Interviewer: The target is tRNA(adenine(34)) deaminase from Mollicutes: MKEFDEILEILIQEAKKALINHDIPVSACIIDQNNNIISLSYNTNQKEKSISNHAEINVVNNVIKKLDNLNLTNYKLISTLEPCQMCYAAISYSKIRDIYYLLDSIKFGITNKYSINDININLVQIKNRKKQEEYHKILNNFFCKKR

The starting nanobody, numbered sequentially like the target, is: QVQLQESGGGLVQAGGSLTLSCAVSGLSDYLRQMGWFRQAPGKEREFVAAILTFVDKTYYTDSVKGRFTISRDNAKNTVFLQMNSLKPEDTAVYYCAASEIVPINHDQLNTLPYYWGQGTQVTVSS

Folding the sequences together gives this model.
Amino acid sequence: MKEFDEILEILIQEAKKALINHDIPVSACIIDQNNNIISLSYNTNQKEKSISNHAEINVVNNVIKKLDNLNLTNYKLISTLEPCQMCYAAISYSKIRDIYYLLDSIKFGITNKYSINDININLVQIKNRKKQEEYHKILNNFFCKKR
Amino acid sequence: QVQLQESGGGLVQAGGSLTLSCAVSGLSDYLRQMGWFRQAPGKEREFVAAILTFVDKTYYTDSVKGRFTISRDNAKNTVFLQMNSLKPEDTAVYYCAASEIVPINHDQLNTLPYYWGQGTQVTVSS
Repeated sequence: MKEFDEILEILIQEAKKALINHDIPVSACIIDQNNNIISLSYNTNQKEKSISNHAEINVVNNVIKKLDNLNLTNYKLISTLEPCQMCYAAISYSKIRDIYYLLDSIKFGITNKYSINDININLVQIKNRKKQEEYHKILNNFFCKKR
Repeated sequence: QVQLQESGGGLVQAGGSLTLSCAVSGLSDYLRQMGWFRQAPGKEREFVAAILTFVDKTYYTDSVKGRFTISRDNAKNTVFLQMNSLKPEDTAVYYCAASEIVPINHDQLNTLPYYWGQGTQVTVSS
């Protein structure tokens, strides 16, 4: 719990970088067994004109390239926003079993849209009200401006 | 491909000040931290300070807190270590280091993959 406070602070700051390219302000990281961040990215969907360039997929692909290994069993993923179905599937192909997120996504989140069977992935919302409120403001501001 | 070049080492009296600099060249956009380690004679290399390249966060080992300040020149890709109130126990070879990894757990910093400079000697006399 307390070790996630510093990671969440970093993730919230990273998510703001997506705003430069009018991307949804989402970020994700992959941490090792010692909770060090080994990959960190933000949403680059608009920046790269790519449907699949979500923060979660960016960090998975980056770690796979760095390790030259498709199997990330010993790593965990932390995201500011609940992964969508596409990102959840990509994460599961990498053998990551632990996924943490700060805010749920009512419209696109995997837990809201579909039943998840037989994957043995531990999908956990991080309980941190202060960080959730801080990030919620950033996300709301983005969607209000887009309207 | 990343190359690190330190400068600014030397001999200084106790209580004095010294500024180390480290120029980073080559393809470096993926680096997440830069920092300094030191190695005193007969001892293992130890973490001194680090700065993240993408957010405003710095880290220091306890023995240098309040005396050393790490900073970065964003335009020149250069990292500085300002060392004030120097003590004889600060005598060491100081190494510039850079990594793709964001250090959250300081206890295992020496096990992370780093790019290393060649080192610069700092000697603090009584």

Designer: All structures and binding outcomes here come from computational prediction rather than measurement.

Interviewer: Does mutating the binder's leucine 52 to arginine and valine 102 to threonine exceed, retain or fall short of the starting binding?

Designer: It is predicted to fall short. Leu52 in CDR2 grazes target Ile10, while Val102 in CDR3 packs against Ile37 and hydrogen-bonds to it backbone to backbone. The variant cannot be placed reliably, but polar groups may suit these greasy neighbours poorly.

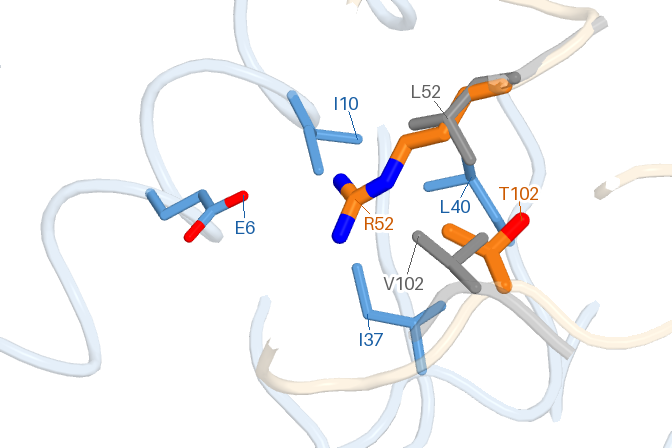
Arg52 and Thr102 overlaid on the earlier pose near Ile10 and Ile37, with old side chains gray, new ones orange and target residues blue. Throughout, dashed lines are the polar contacts of just the one model drawn; only those that persist from model to model count as bonds in the text.

Interviewer: Are leucine 52 to isoleucine and glutamine 108 to asparagine likely to strengthen binding?

Designer: Yes, likely, and this becomes the incumbent. Gln108 in CDR3 hydrogen-bonds to target Asn34, yet neither new residue touches the target steadily. The contacts don't explain the gain.

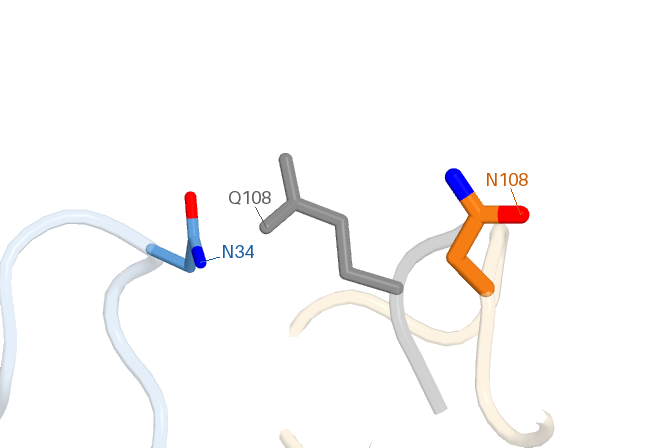
Glutamine 108 to asparagine, with target Asn34.

Interviewer: Does arginine 32 to leucine improve binding?

Designer: No, predicted binding is worse. Arg32 in CDR1 forms a salt bridge with target Glu14, packs against Leu40 and hydrogen-bonds to its backbone, though it lies near the like-charged Lys17. Leucine's pose is uncertain, so those polar links may matter in this design.

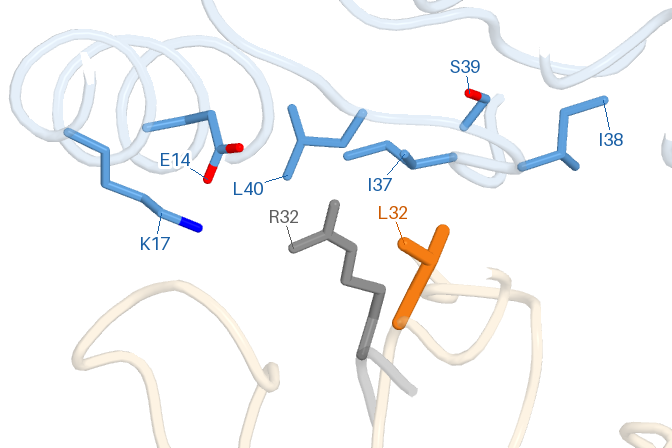
Arginine 32 to leucine, with target Glu14, Lys17 and Leu40.

Interviewer: Would arginine 32 to serine plus isoleucine 101 to leucine give the target a stronger partner?

Designer: No, a far weaker one in the prediction, with no dependable pose. Serine is too short to replace arginine's salt bridge, and leucine reshapes a CDR3 side chain resting on target Asn36 and Ile38. Either could be responsible.

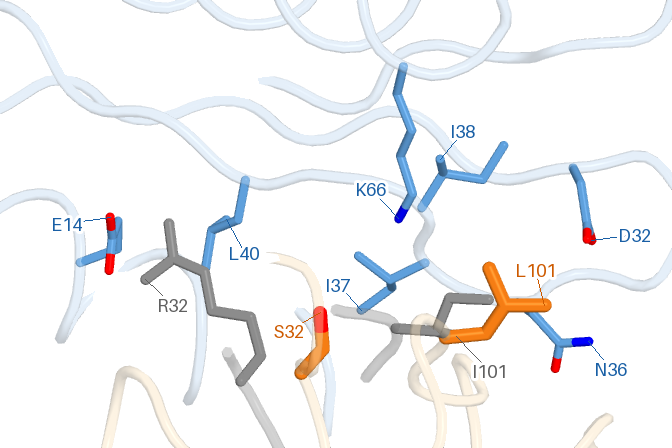
Ser32 and Leu101, with target Glu14, Asn36, Ile38 and Leu40.

Interviewer: Evaluate lysine 57 to leucine with glutamate 100 to arginine: better, worse or equivalent?

Designer: A far worse binder, as modelled. Lys57 in CDR2 pairs with target Glu6 and Glu9, and Glu100 in CDR3 with Lys66. No clear pose emerges, but removing one charge and reversing the other plausibly spoils that complementarity.

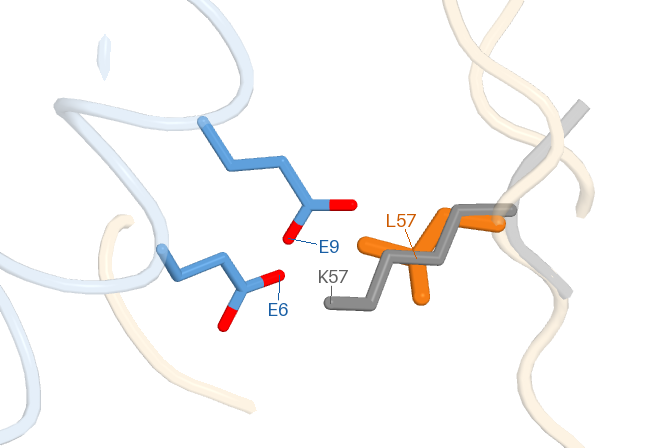
Lysine 57 to leucine, overlaid on the earlier pose beside target Glu6 and Glu9.

Interviewer: Will valine 55 to threonine let the binder engage more strongly?

Designer: No, less strongly, by prediction. Val55 in CDR2 leans on target Gln13. Threonine is similar in shape but carries a hydroxyl, and without a trustworthy pose the cause stays unclear.

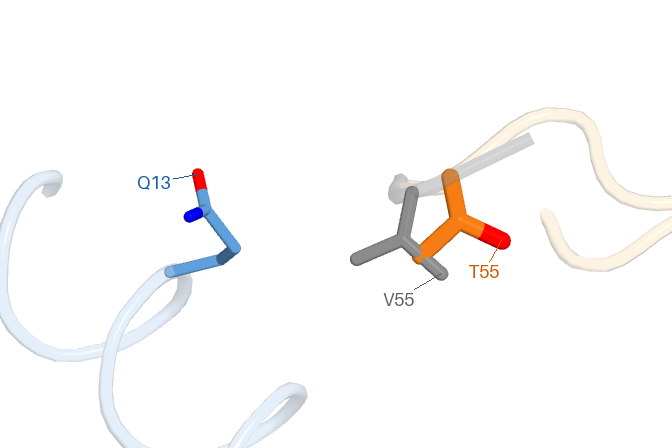
Valine 55 to threonine, with target Gln13.

Interviewer: How does phenylalanine 54 to leucine compare with the incumbent?

Designer: It exceeds it in predicted binding and is carried forward. This CDR2 residue trades packing on target Ile10, Lys17 and Leu40 for Ile10, Gln13 and Glu14, while binder Val55 gains Glu9 and Ile10. A smaller side chain may let the loop settle against that helix.

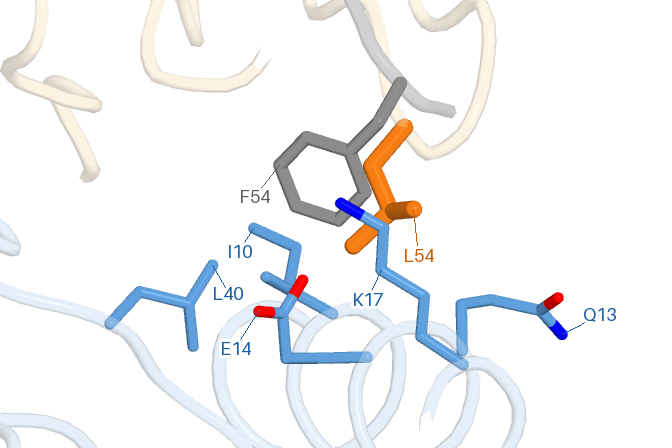
Phenylalanine 54 to leucine, with target Ile10, Gln13, Glu14, Lys17 and Leu40.

Interviewer: Is isoleucine 101 to serine likely to help?

Designer: No, it probably weakens binding greatly. Isoleucine packs against target Asn36 and Ile38, whereas serine only brushes Ile37 and Ile38. This lone mutation suggests the strand needs covering with hydrophobic bulk.

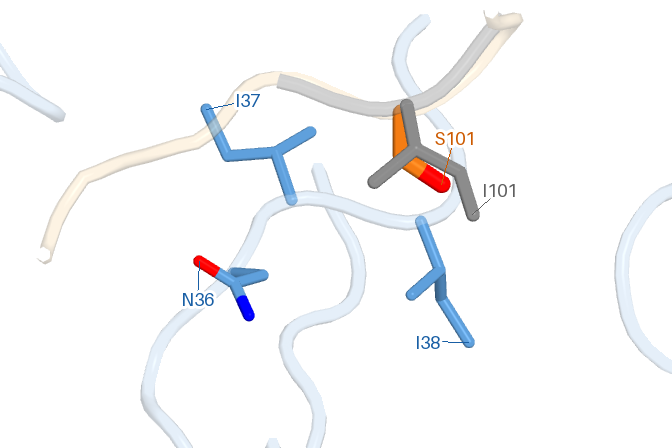
Isoleucine 101 to serine, with target Asn36, Ile37 and Ile38.

Interviewer: Do valine 102 to isoleucine and isoleucine 104 to leucine make it bind better?

Designer: Yes, computed binding goes up, and both stay. Ile102 keeps its hold on target Ile37 and now reaches Ile10. In the same loop, Leu104 loses Glu3, still packs on Glu6, Ile7, Asn35 and Ile37, and adds a backbone hydrogen bond to Asn35. Either may improve the fit between helix and strand.

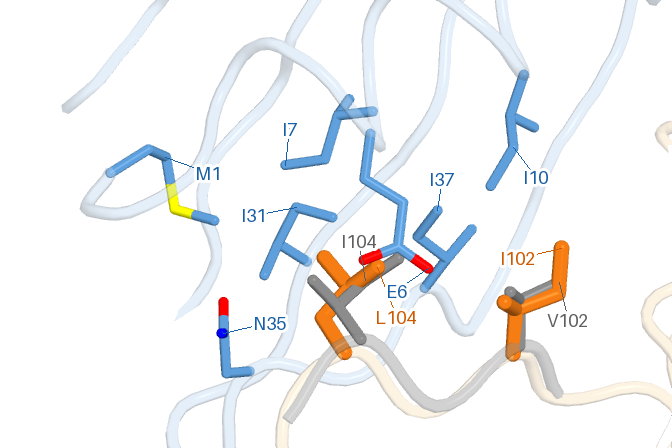
Ile102 and Leu104, with target Ile7, Ile10, Asn35 and Ile37.

Interviewer: On this incumbent, does arginine 32 to leucine make a stronger partner?

Designer: No, a weaker one is predicted. Leucine still packs on target Leu40, but gives up the hydrogen bond there and the Glu14 salt bridge, which probably costs something here.

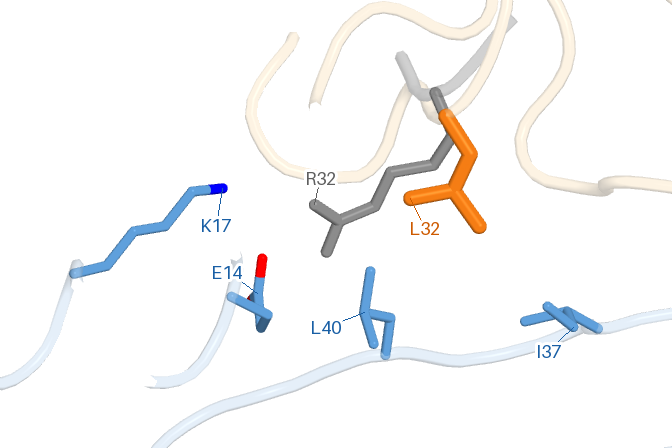
Arginine 32 to leucine, with target Glu14 and Leu40.

Interviewer: How would you rate threonine 53 to valine with isoleucine 101 to serine?

Designer: As a far worse binder, computationally. Position 53 in CDR2 makes no lasting contact either way. Ser101 packs on target Ile38 and bonds to its backbone but loses Asn36, while binder Leu54 slips off Ile10 and Gln13. Serine is the likelier cause, given its effect alone.

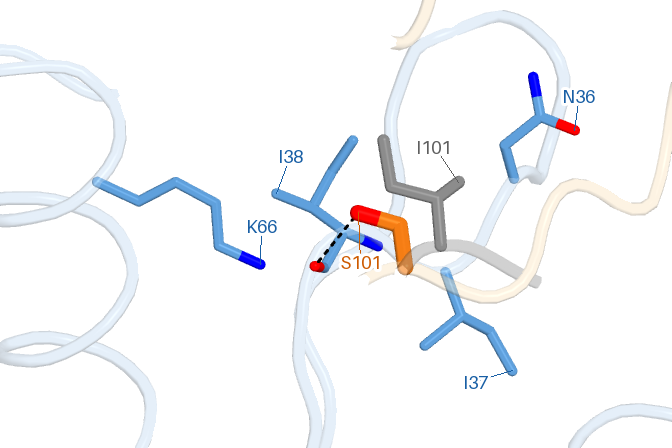
Isoleucine 101 to serine, with target Asn36 and Ile38.

Interviewer: Will valine 55 to threonine with isoleucine 101 to serine engage more strongly?

Designer: No, far less strongly in the model, which finds no convincing pose. Val55 has been packing on target Glu9, Ile10 and Gln13, and Ile101 on Asn36 and Ile38. Serine could account for the drop, leaving threonine's share unknown.

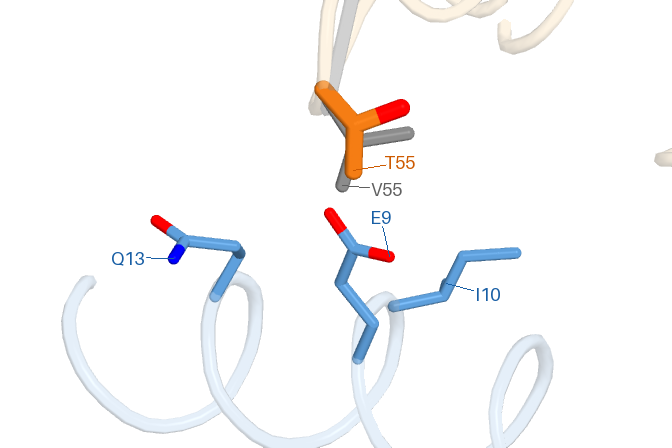
Valine 55 to threonine, with target Glu9, Ile10 and Gln13.

Interviewer: Where do arginine 32 to phenylalanine and leucine 112 to isoleucine leave binding?

Designer: They are expected to retain it, so the incumbent stands. Phe32 packs against target Glu14 and Leu40, perhaps making up for arginine's polar links. Position 112 in CDR3 only skims Asn36, before and after.

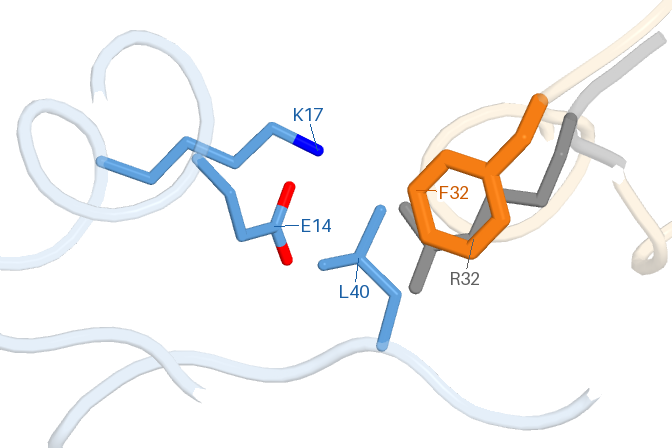
Arginine 32 to phenylalanine, with target Glu14, Lys17 and Leu40.

Interviewer: Are leucine 31 to isoleucine, leucine 54 to valine, valine 55 to threonine and proline 103 to glycine likely to strengthen binding together?

Designer: Yes, likely, and all are carried forward. Val54 and Thr55 keep their predecessors' contacts along the target helix from Glu9 to Glu14. Position 31 in CDR1 still makes no steady contact, and Gly103 in CDR3 hardly meets Asn36. The contacts don't explain the gain, though threonine is evidently tolerated in this company.

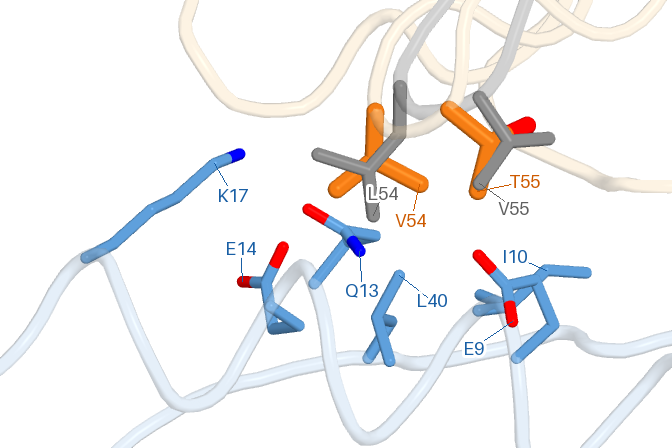
Val54 and Thr55, with target Glu9, Ile10, Gln13 and Glu14.

Interviewer: Does arginine 32 to leucine make this version bind better?

Designer: No, predicted binding stays about the same, and arginine remains. Leucine again keeps only the packing on target Leu40, while binder Glu100 gains packing on Lys66. Arginine's value seems to depend on the surrounding design.

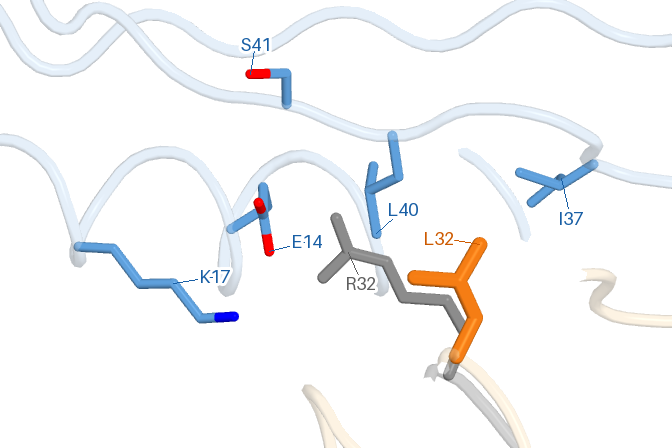
Arginine 32 to leucine, with target Glu14, Lys17 and Leu40.

Interviewer: Would tyrosine 30 to phenylalanine and leucine 112 to phenylalanine give a stronger partner?

Designer: No, a weaker one, as computed. Position 30 in CDR1 has no steady contact with either residue. Phe112 now presses on target Asn36, but binder Ile101 loses that residue and Leu104 loses Asn35. The ring may crowd the loop off the strand.

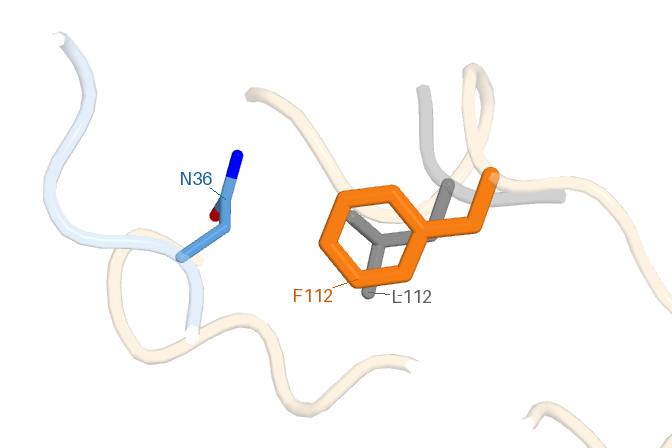
Leucine 112 to phenylalanine, with target Asn36.

Interviewer: Evaluate arginine 32 to isoleucine, threonine 55 to methionine, leucine 104 to phenylalanine and leucine 112 to valine.

Designer: A far worse binder is predicted. Ile32 loses the salt bridge and scarcely reaches target Leu40. Phe104 gains Ile10 but loses Asn35, backbone bond included. Met55 and Val112 keep much the same contacts, making the other mutations the suspects, though neither is isolated.

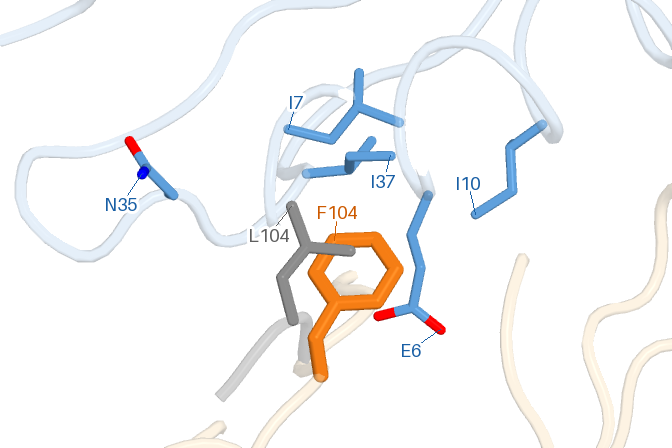
Leucine 104 to phenylalanine, with target Ile7, Ile10, Asn35 and Ile37.

Interviewer: Will tyrosine 59 to phenylalanine with histidine 106 to arginine engage more strongly?

Designer: No, about as strongly in the prediction, so neither is kept. Tyr59 in CDR2 and His106 in CDR3 both hydrogen-bond to target Glu6. Phenylalanine loses that bond while arginine forms a salt bridge, and the effects may cancel.

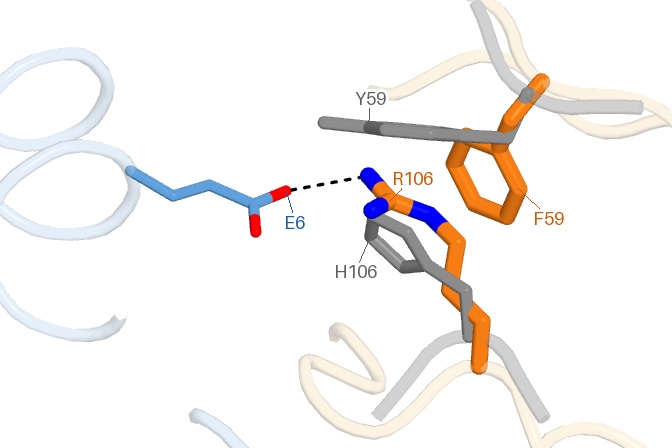
Phe59 and Arg106, with target Glu6.

Interviewer: Which design comes out best overall?

Designer: The one carrying Ile31, Ile52, Val54, Thr55, Ile102, Gly103, Leu104 and Asn108. It has a confidently modelled interface and is predicted to bind far better than the start: QVQLQESGGGLVQAGGSLTLSCAVSGLSDYIRQMGWFRQAPGKEREFVAAIITVTDKTYYTDSVKGRFTISRDNAKNTVFLQMNSLKPEDTAVYYCAASEIIGLNHDNLNTLPYYWGQGTQVTVSS

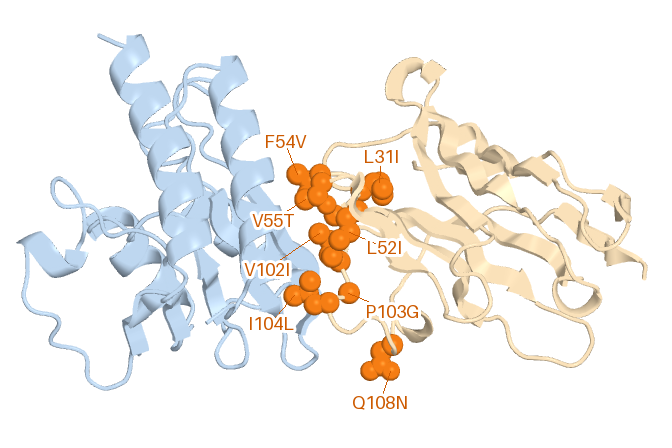
The final complex, target pale blue and binder pale orange, with side chains that differ from the start as orange spheres.

Interviewer: What does this target want from a binder?

Designer: The predictions favor aliphatic side chains at binder positions 101, 102 and 104, covering target Ile7, Ile10, Ile37 and Ile38, with backbone hydrogen bonds to Asn35 and Ile37. Against the helix around Ile10 and Gln13, they favor leucine or valine at 54, with valine or, depending on context, threonine at 55.

Around that core, they favor an acid at 100 facing target Lys66 and hydrogen-bond donors at 59 and 106 facing Glu6. Arginine at 32 suits Glu14 and Leu40, although leucine or phenylalanine can match it in some designs.

They argue most clearly against serine at 101. Less certainly, because the mutations come in groups, they discourage polar residues at 52 and 102, aromatic rings at 104 and 112, and giving up the charges of Lys57 and Glu100 together.